User: Which surface does this minibinder cover on its target, a CheW-like domain-containing protein from Palleronia?

Target sequence: MSSFTGEYVVEVDEDGAIPLPPVWWLAAVAGDPAGDPGPNLIVVPIGPEEGEVLVTTLDRHILMVEKIRALPEGRPERAALEVFAFEKCSAVVVTPDGWLPPIPLIEEITGLRPGDLASLRGTGTGFRLRPA

Starting binder: SMSREVLAIAADLYDIIYNEPDDEEDIEALIDEFIETSNITEEQREELAEAAAAAENRFSRRRRRRR

Here is the predicted structure of the unmutated complex.
């Protein structure tokens, strides 16, 4: 059962990577069938004005796309959500030793730099990431 | 491309849907309530409509390959 619970403060490493709690990165890998080398997390710029991103599993993001596409065609909100989901999110692969690799979207939204403290707050199906 | 304000609206909508239970069947009503209560301006709604038209063009090209 995947579970992103709890709150953690971690340090961004010298390369810009963010260490995930062990139980969380095991949950991220468990969401991918057969340990595929493809992306297992999606970074969503959920709070662009607040400097916060949501990090969720690929499976959860696919479910979100299914919900968005169940909206009537022609609704401007559906189209905006589709652009958001397909063009504004970033897919990532957690490293074999449990790091969220550096990606431009995280730096752009959060402003986190190597040596900064990052706050990780679980949501159950993913976690929110922001400067601590 | 979406403006910063329209991006923020899309982010808020994504967040609303993300936080609902999986068995919530009336996502459209949630969106309608958000739009009504958020004081979204007429200009922002026009930008959403323009984003929809632009996105339809891009996604239509890919969908022309069939499903």
């Amino acid at each position: 059962m995947s579970s992103f619970t709890g709150e953690y403060v971690v340090e961004v490493d010298e390369d810009g990577a963010i260490p995930l709690p062990p139980v969380w990165w095991l949950a991220a890998v468990a969401g991918d069938p057969a340990g595929d080398p493809g992306p297992n997390l999606i970074v969503v710029p959920i709070g662009p004005e607040e400097g916060e991103v949501l990090v969720t599993t690929l499976d959860r993001h696919i479910l979100m796309v299914e919900k968005i596409r169940a909206l009537p065609e022609g609704r401007p909100e559906r189209a905006a959500l589709e652009v958001f989901a397909f063009e504004k999110c970033s897919a990532v692969v957690v490293t074999p030793d449990g790091w969220l690799p550096p990606i431009p979207l995280i730096e752009e939204i959060t402003g986190l730099r190597p040596g900064d403290l990052a706050s990780l707050r679980g949501t159950g199906t993913g976690f929110r990431l922001r400067p601590a | 491309s979406m403006s910063r304000e329209v991006l923020a609206i899309a982010a808020d909508l994504y967040d609303i849907i993300y936080n609902e239970p999986d068995d919530e069947e009336d996502i459209e009503a949630l969106i309608d309530e958000f739009i009504e209560t958020s004081n979204i301006t007429e200009e922002q709604r026009e930008e959403l409509a323009e984003a929809a038209a632009a996105a339809e063009n891009r996604f239509s090209r890919r969908r022309r390959r069939r499903r």

Reply: It covers a mostly helical face. The binder's first helix lies across target Ile46, Met64, Leu81 and Phe84, its second meets Leu71 and Arg75, and its third sits near Pro76. Structures and changes in binding are all predictions here, not measurements.

User: The first step changes binder Asp15 to Leu, Ile27 to Pro and Phe59 to Ala. Asp15 touches target Ile46 and pairs with Arg128, Ile27 meets Leu71, and Phe59 rests on Glu82, Val83 and Phe86. What happens?

Reply: The combination is predicted to destabilize the complex, so the starting design remains the baseline. Leu15 keeps Ile46 but cannot form the salt bridge, Pro27 only grazes the target, and Ala59 loses contact. Proline may also strain the second helix.

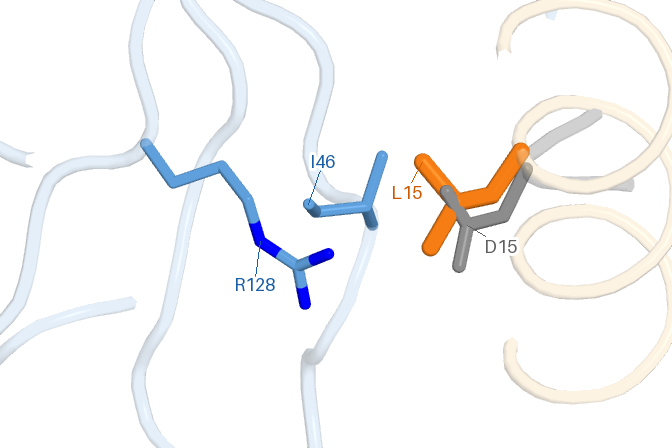
Asp15 to Leu beside target Ile46 and Arg128, with the old side chain gray, the new one orange and target residues blue. Here and below, any dashes link polar atoms that lie close in one sampled model; the text goes by what most predictions agree on, which may be fewer bonds.

User: What about Met2 to Phe, Ala10 to Thr and Ile31 to Val? Met2 touches target Ala80 and Val83, Ala10 touches Ala80 and Phe84, and Ile31 touches Leu71 and Glu77.

Reply: This step is predicted to stabilize the complex, and all three enter the baseline. Phe2 adds target Lys88, Thr10 adds Leu81, and Val31 keeps the same partners. The first helix also gains contact with target Pro48 and Glu49. Fuller packing may explain the gain, though no substitution is isolated.

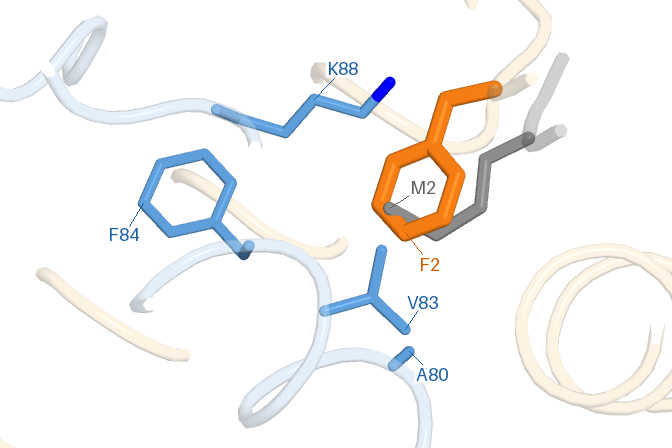
Met2 to Phe, with target Ala80, Val83, Phe84 and Lys88.

User: Now take Tyr14 to His, Asp22 to Glu and Ala52 to Val. Tyr14 nestles among target Val44, Ile46, Met64 and Phe84 and hydrogen-bonds to His61. Asp22 pairs with Arg60 and Lys67, and Ala52 touches Ala79.

Reply: Together they are predicted to destabilize the complex. His14 loses target His61, Glu22 loses both salt bridges despite keeping its charge, and Val52 still touches Ala79. These polar contacts probably depend on side-chain length.

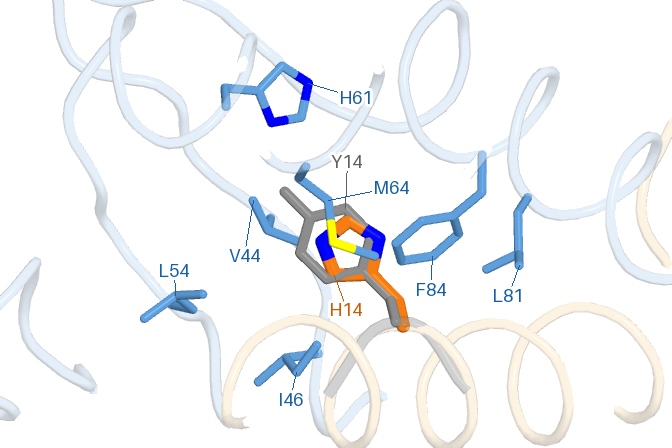
Tyr14 to His, with target Val44, Ile46, His61, Met64 and Phe84.

User: How does Asp15 to Asn fare alone, at the position contacting target Ile46 and Arg128?

Reply: Predicted stability is essentially unchanged, and the baseline keeps Asp15. Asn15 still touches Ile46 and hydrogen-bonds to Arg128, which suggests a neutral polar group can replace the charge.

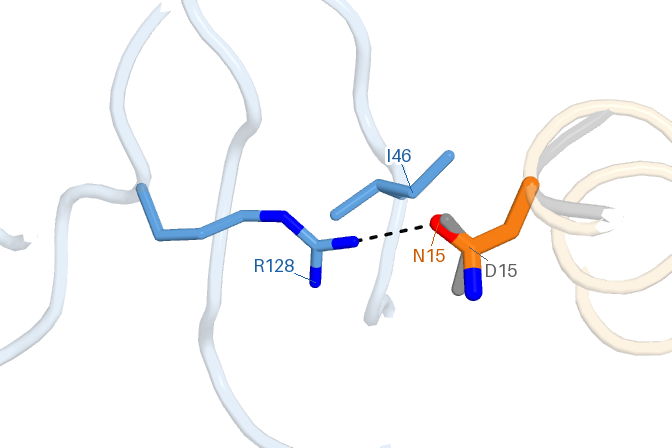
Asp15 to Asn, with target Ile46 and Arg128.

User: And Ala11 to Gly? This first-helix alanine sits against target Ile46, Pro48 and Phe84.

Reply: Removing the methyl group is predicted to stabilize the complex, so Gly11 joins the baseline. It only brushes the target, but binder Tyr18 trades a hydrogen bond to target Thr56 for bonds to Thr123 and the Gly126 backbone. Glycine usually weakens helices, yet here it may let the helix settle more comfortably.

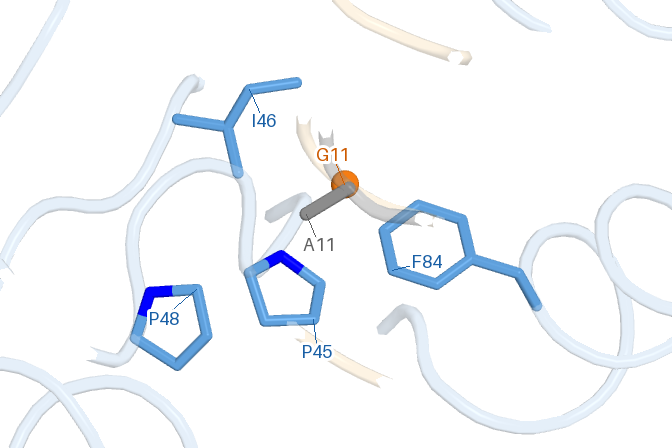
Ala11 to Gly, with target Pro45, Ile46, Pro48 and Phe84.

User: Next come Ile17 to Leu and Glu20 to Trp. Ile17 lies on target Met64 and Lys67, while Glu20, in a loop, skims Arg60 and Lys67.

Reply: The pair is predicted to destabilize the complex. Both new residues hydrogen-bond to Lys67 through their backbones, but Leu17 and binder Ile27 no longer pack against it. Isoleucine's shape may fit better, although the tryptophan could also be responsible.

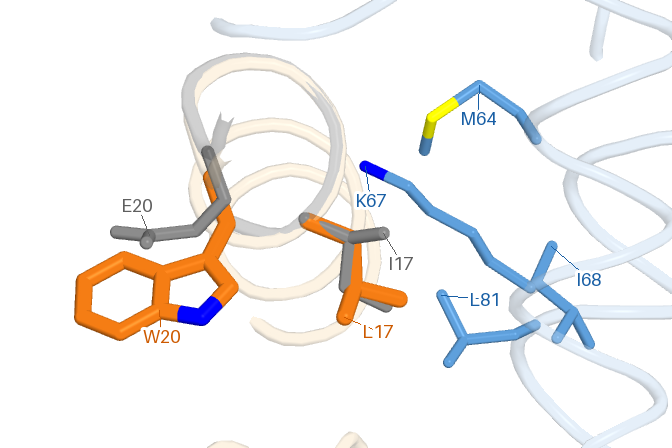
Ile17 to Leu and Glu20 to Trp, with target Met64, Lys67, Ile68 and Leu81.

User: What follows from Arg4 to Pro with Phe59 to Ala? Arg4, early in the first helix, hardly reaches target Glu49, and Phe59 now rests on Glu87.

Reply: They are predicted to destabilize the complex. Neither replacement holds a lasting contact, and binder Tyr18 loses target Thr123. Losing the aromatic ring or altering the start of the helix could each contribute.

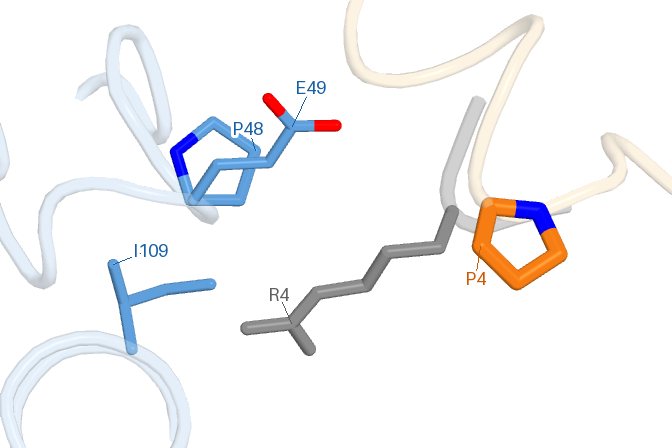
Arg4 to Pro, with target Pro48, Glu49 and Ile109.

User: Consider Leu13 to Lys and Ile27 to Phe. Leu13 contacts target Glu77 and Leu81, and Ile27 contacts Lys67 and Leu71.

Reply: This step is predicted to destabilize the complex severely. The binder has no reliable placement, so new contacts cannot be described. A charge beside target Leu81 and a bulky ring near Leu71 are both plausible causes.

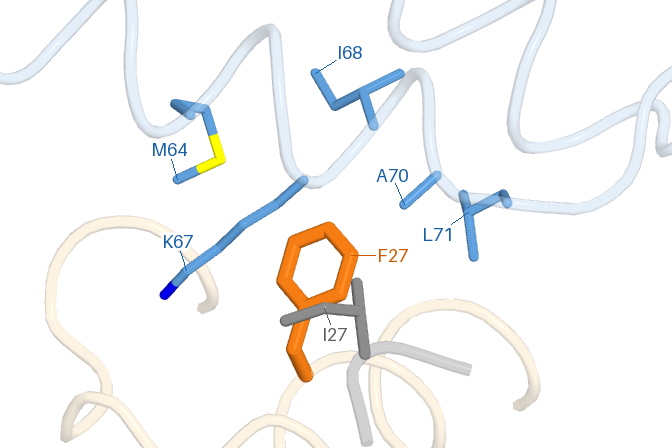
Ile27 to Phe, with target Met64, Lys67, Ile68, Ala70 and Leu71.

User: How about Phe2 to Tyr with Ile27 to Met? Phe2 covers target Ala80, Val83, Phe84 and Lys88, and Ile27 lies on Lys67 and Leu71.

Reply: These are predicted to destabilize the complex. Tyr2 hydrogen-bonds to the Ala80 backbone but stops packing on Ala80 and Phe84, while Met27 adds Ala70. The new contacts may not repay the lost hydrophobic packing.

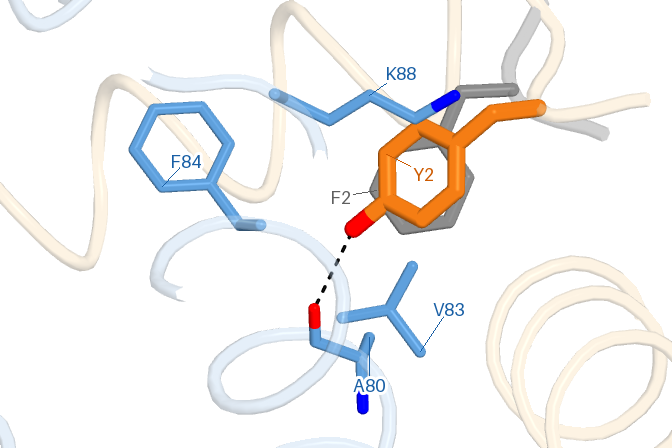
Phe2 to Tyr, with target Ala80, Val83, Phe84 and Lys88.

User: What if Tyr14 to His accompanies Val31 to Gly? Tyr14 bonds to target His61 within its hydrophobic pocket, and Val31 touches Leu71 and Glu77.

Reply: That is predicted to destabilize the complex greatly, leaving the binder's position uncertain. Shrinking both residues probably weakens the grip of two helices at once, and glycine may loosen the second helix itself.

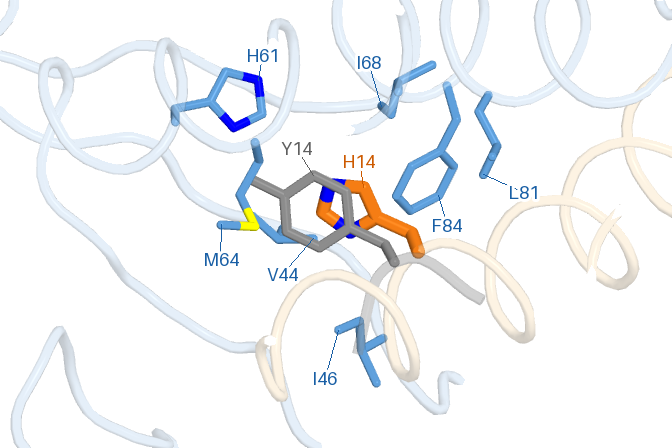
Tyr14 to His, with target Val44, Ile46, His61, Met64 and Phe84.

User: Now there are Glu20 to Ala, Asp32 to Val and Leu48 to Phe. Glu20 skims target Arg60 and Lys67, Asp32 pairs with Arg75, and Leu48 contacts Pro76, Glu77 and Ala80.

Reply: The trio is predicted to destabilize the complex. Ala20 stays marginal, Val32 gives up the salt bridge, and Phe48 loses Pro76. Either loss could account for the result.

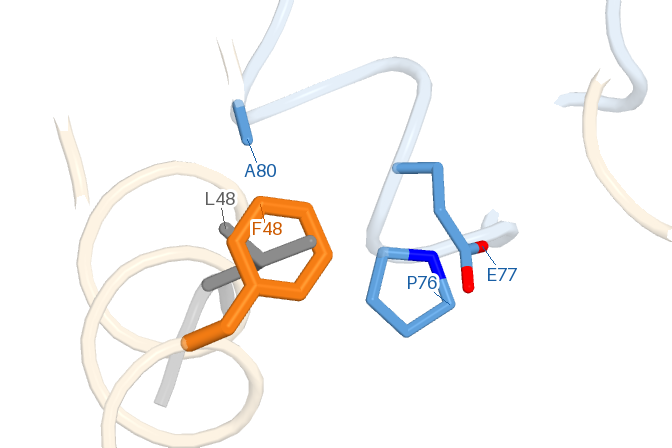
Leu48 to Phe, with target Pro76, Glu77 and Ala80.

User: What does Ala49 to Trp do? This third-helix alanine touches target Pro76.

Reply: The substitution is predicted to destabilize the complex. Trp49 gains no new partner, binder Leu48 loses Pro76, and binder Tyr18 switches from target Thr123 to Thr56. The large ring may nudge the binder out of position.

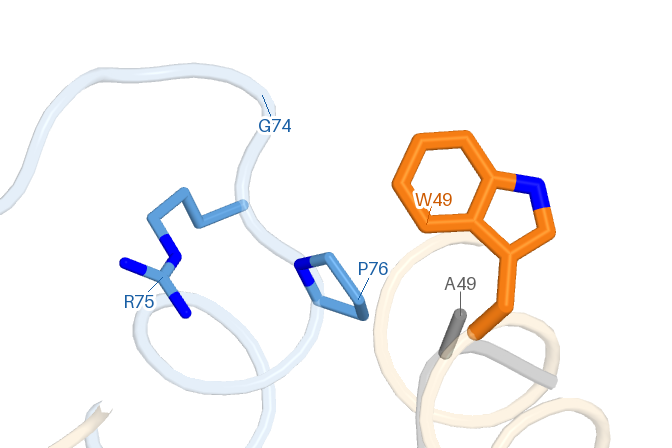
Ala49 to Trp, with target Gly74, Arg75 and Pro76.

User: Suppose Ala49 to Trp comes with Ile17 to Leu and Glu56 to Arg. Ala49 touches target Pro76, Ile17 touches Met64 and Lys67, and Glu56, in the third helix, has no stable partner.

Reply: This set is also predicted to destabilize the complex. Arg56 pairs with target Glu82 but approaches the like-charged Arg78. Leu17 again stops packing on Lys67, and Trp49 still meets only Pro76. Since Trp49 is unfavorable alone, the effects of the others remain unclear.

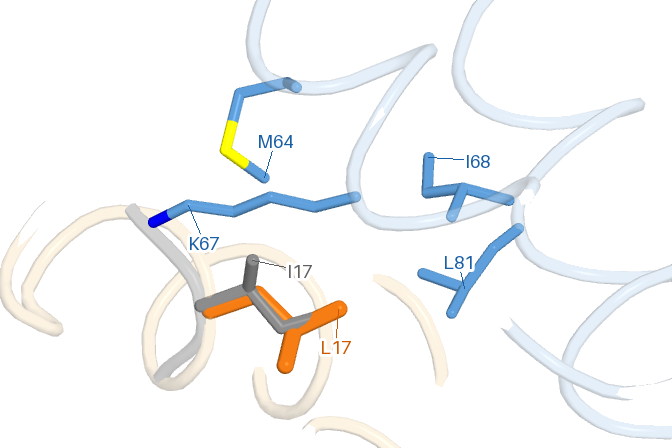
Ile17 to Leu, with target Met64, Lys67, Ile68 and Leu81.

User: And Leu7 to Ala with Glu28 to Gln? Leu7 sits against target Pro48, Phe84 and Lys88, while Glu28 touches Leu71 and Pro72 and pairs with Arg75.

Reply: They are predicted to destabilize the complex sharply. Ala7 scarcely reaches Pro48 and Phe84, and Gln28 retains only Pro72. The binder probably suffers from losing a hydrophobic anchor and a salt bridge together.

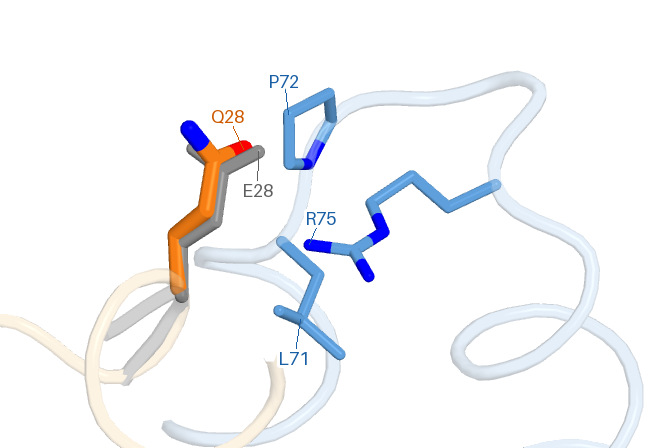
Glu28 to Gln, with target Leu71, Pro72 and Arg75.

User: What about Ile27 to Ser alone, where isoleucine covers target Lys67 and Leu71?

Reply: Serine is predicted to destabilize the complex. It only grazes both residues, and a new salt bridge from binder Glu20 to Lys67 does not make up the difference. This spot seems to need a larger nonpolar side chain.

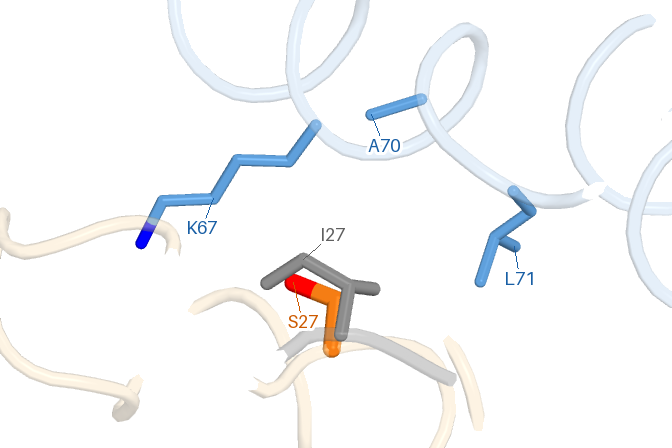
Ile27 to Ser, with target Lys67, Ala70 and Leu71.

User: How do Asp15 to Asn and Glu56 to Arg fare together? Asp15 contacts target Ile46 and Arg128, and Glu56 has no steady partner.

Reply: The pair is predicted to stabilize the complex and becomes the baseline. Asn15 hydrogen-bonds to Arg128, Arg56 forms a salt bridge with target Glu82, and binder Arg45 gains contact with Pro76. Asn15 made little difference on an earlier baseline, which points toward Arg56 without proving it acts alone.

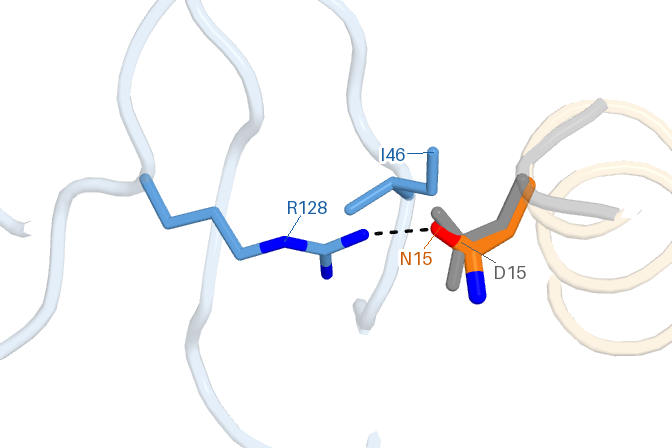
Asp15 to Asn, with target Ile46 and Arg128.

User: What about Phe2 to Thr, Ala52 to Val and Arg56 to Ile? Phe2 touches target Ala80, Val83 and Lys88, Ala52 touches Ala79, and Arg56 pairs with Glu82.

Reply: This step is predicted to destabilize the complex strongly, and the baseline stands. Thr2 and Ile56 both lose hold of the target, while Val52 adds Ala80. That addition probably cannot offset the missing ring and salt bridge.

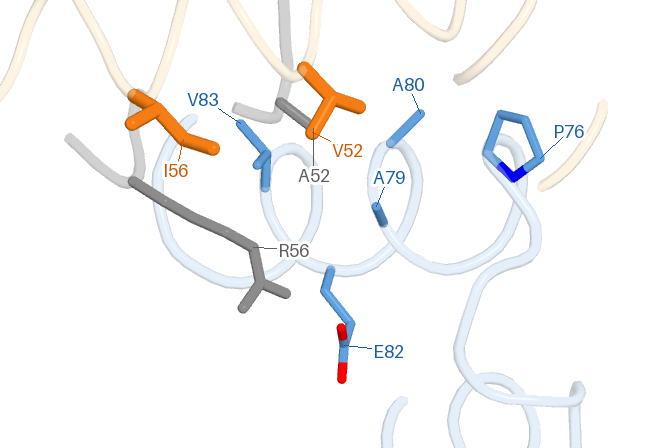
Ala52 to Val and Arg56 to Ile, with target Pro76, Ala79, Ala80, Glu82 and Val83.

User: Which design comes out best overall?

Reply: It is the baseline carrying Met2 to Phe, Ala10 to Thr, Ala11 to Gly, Asp15 to Asn, Ile31 to Val and Glu56 to Arg. It is predicted to form a much more stable complex than the starting design.

Final binder: SFSREVLAITGDLYNIIYNEPDDEEDIEALVDEFIETSNITEEQREELAEAAAAARNRFSRRRRRRR

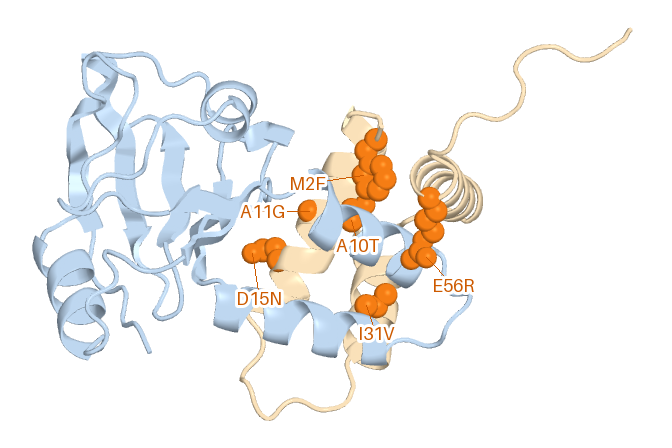
The final complex, with the target pale blue, the binder pale orange and side chains that differ from the start as orange spheres.

User: So what does this target want from a binder?

Reply: The predictions favor hydrophobic coverage from the first helix and the loop before it: Phe2, Leu7, Leu13 and Ile17, against the target surface around Met64, Leu81, Val83 and Phe84. Binder Tyr14 and Tyr18 combine packing with hydrogen bonds to target His61 and the loop around Thr125. Binder position 11 favors glycine over alanine, and Ile27 suits target Leu71.

Around this core, they favor complementary charges: binder Asp22 for target Arg60 and Lys67, Glu28 and Asp32 for Arg75, and Arg56 for Glu82. Binder position 15 accepts either Asp or Asn opposite target Arg128.

They disfavor tryptophan at binder position 49 and serine at 27. Less certainly, because those substitutions come in groups, they argue against shrinking binder residues 2, 7 or 14, putting lysine at 13, or removing the acids that face target Arg75.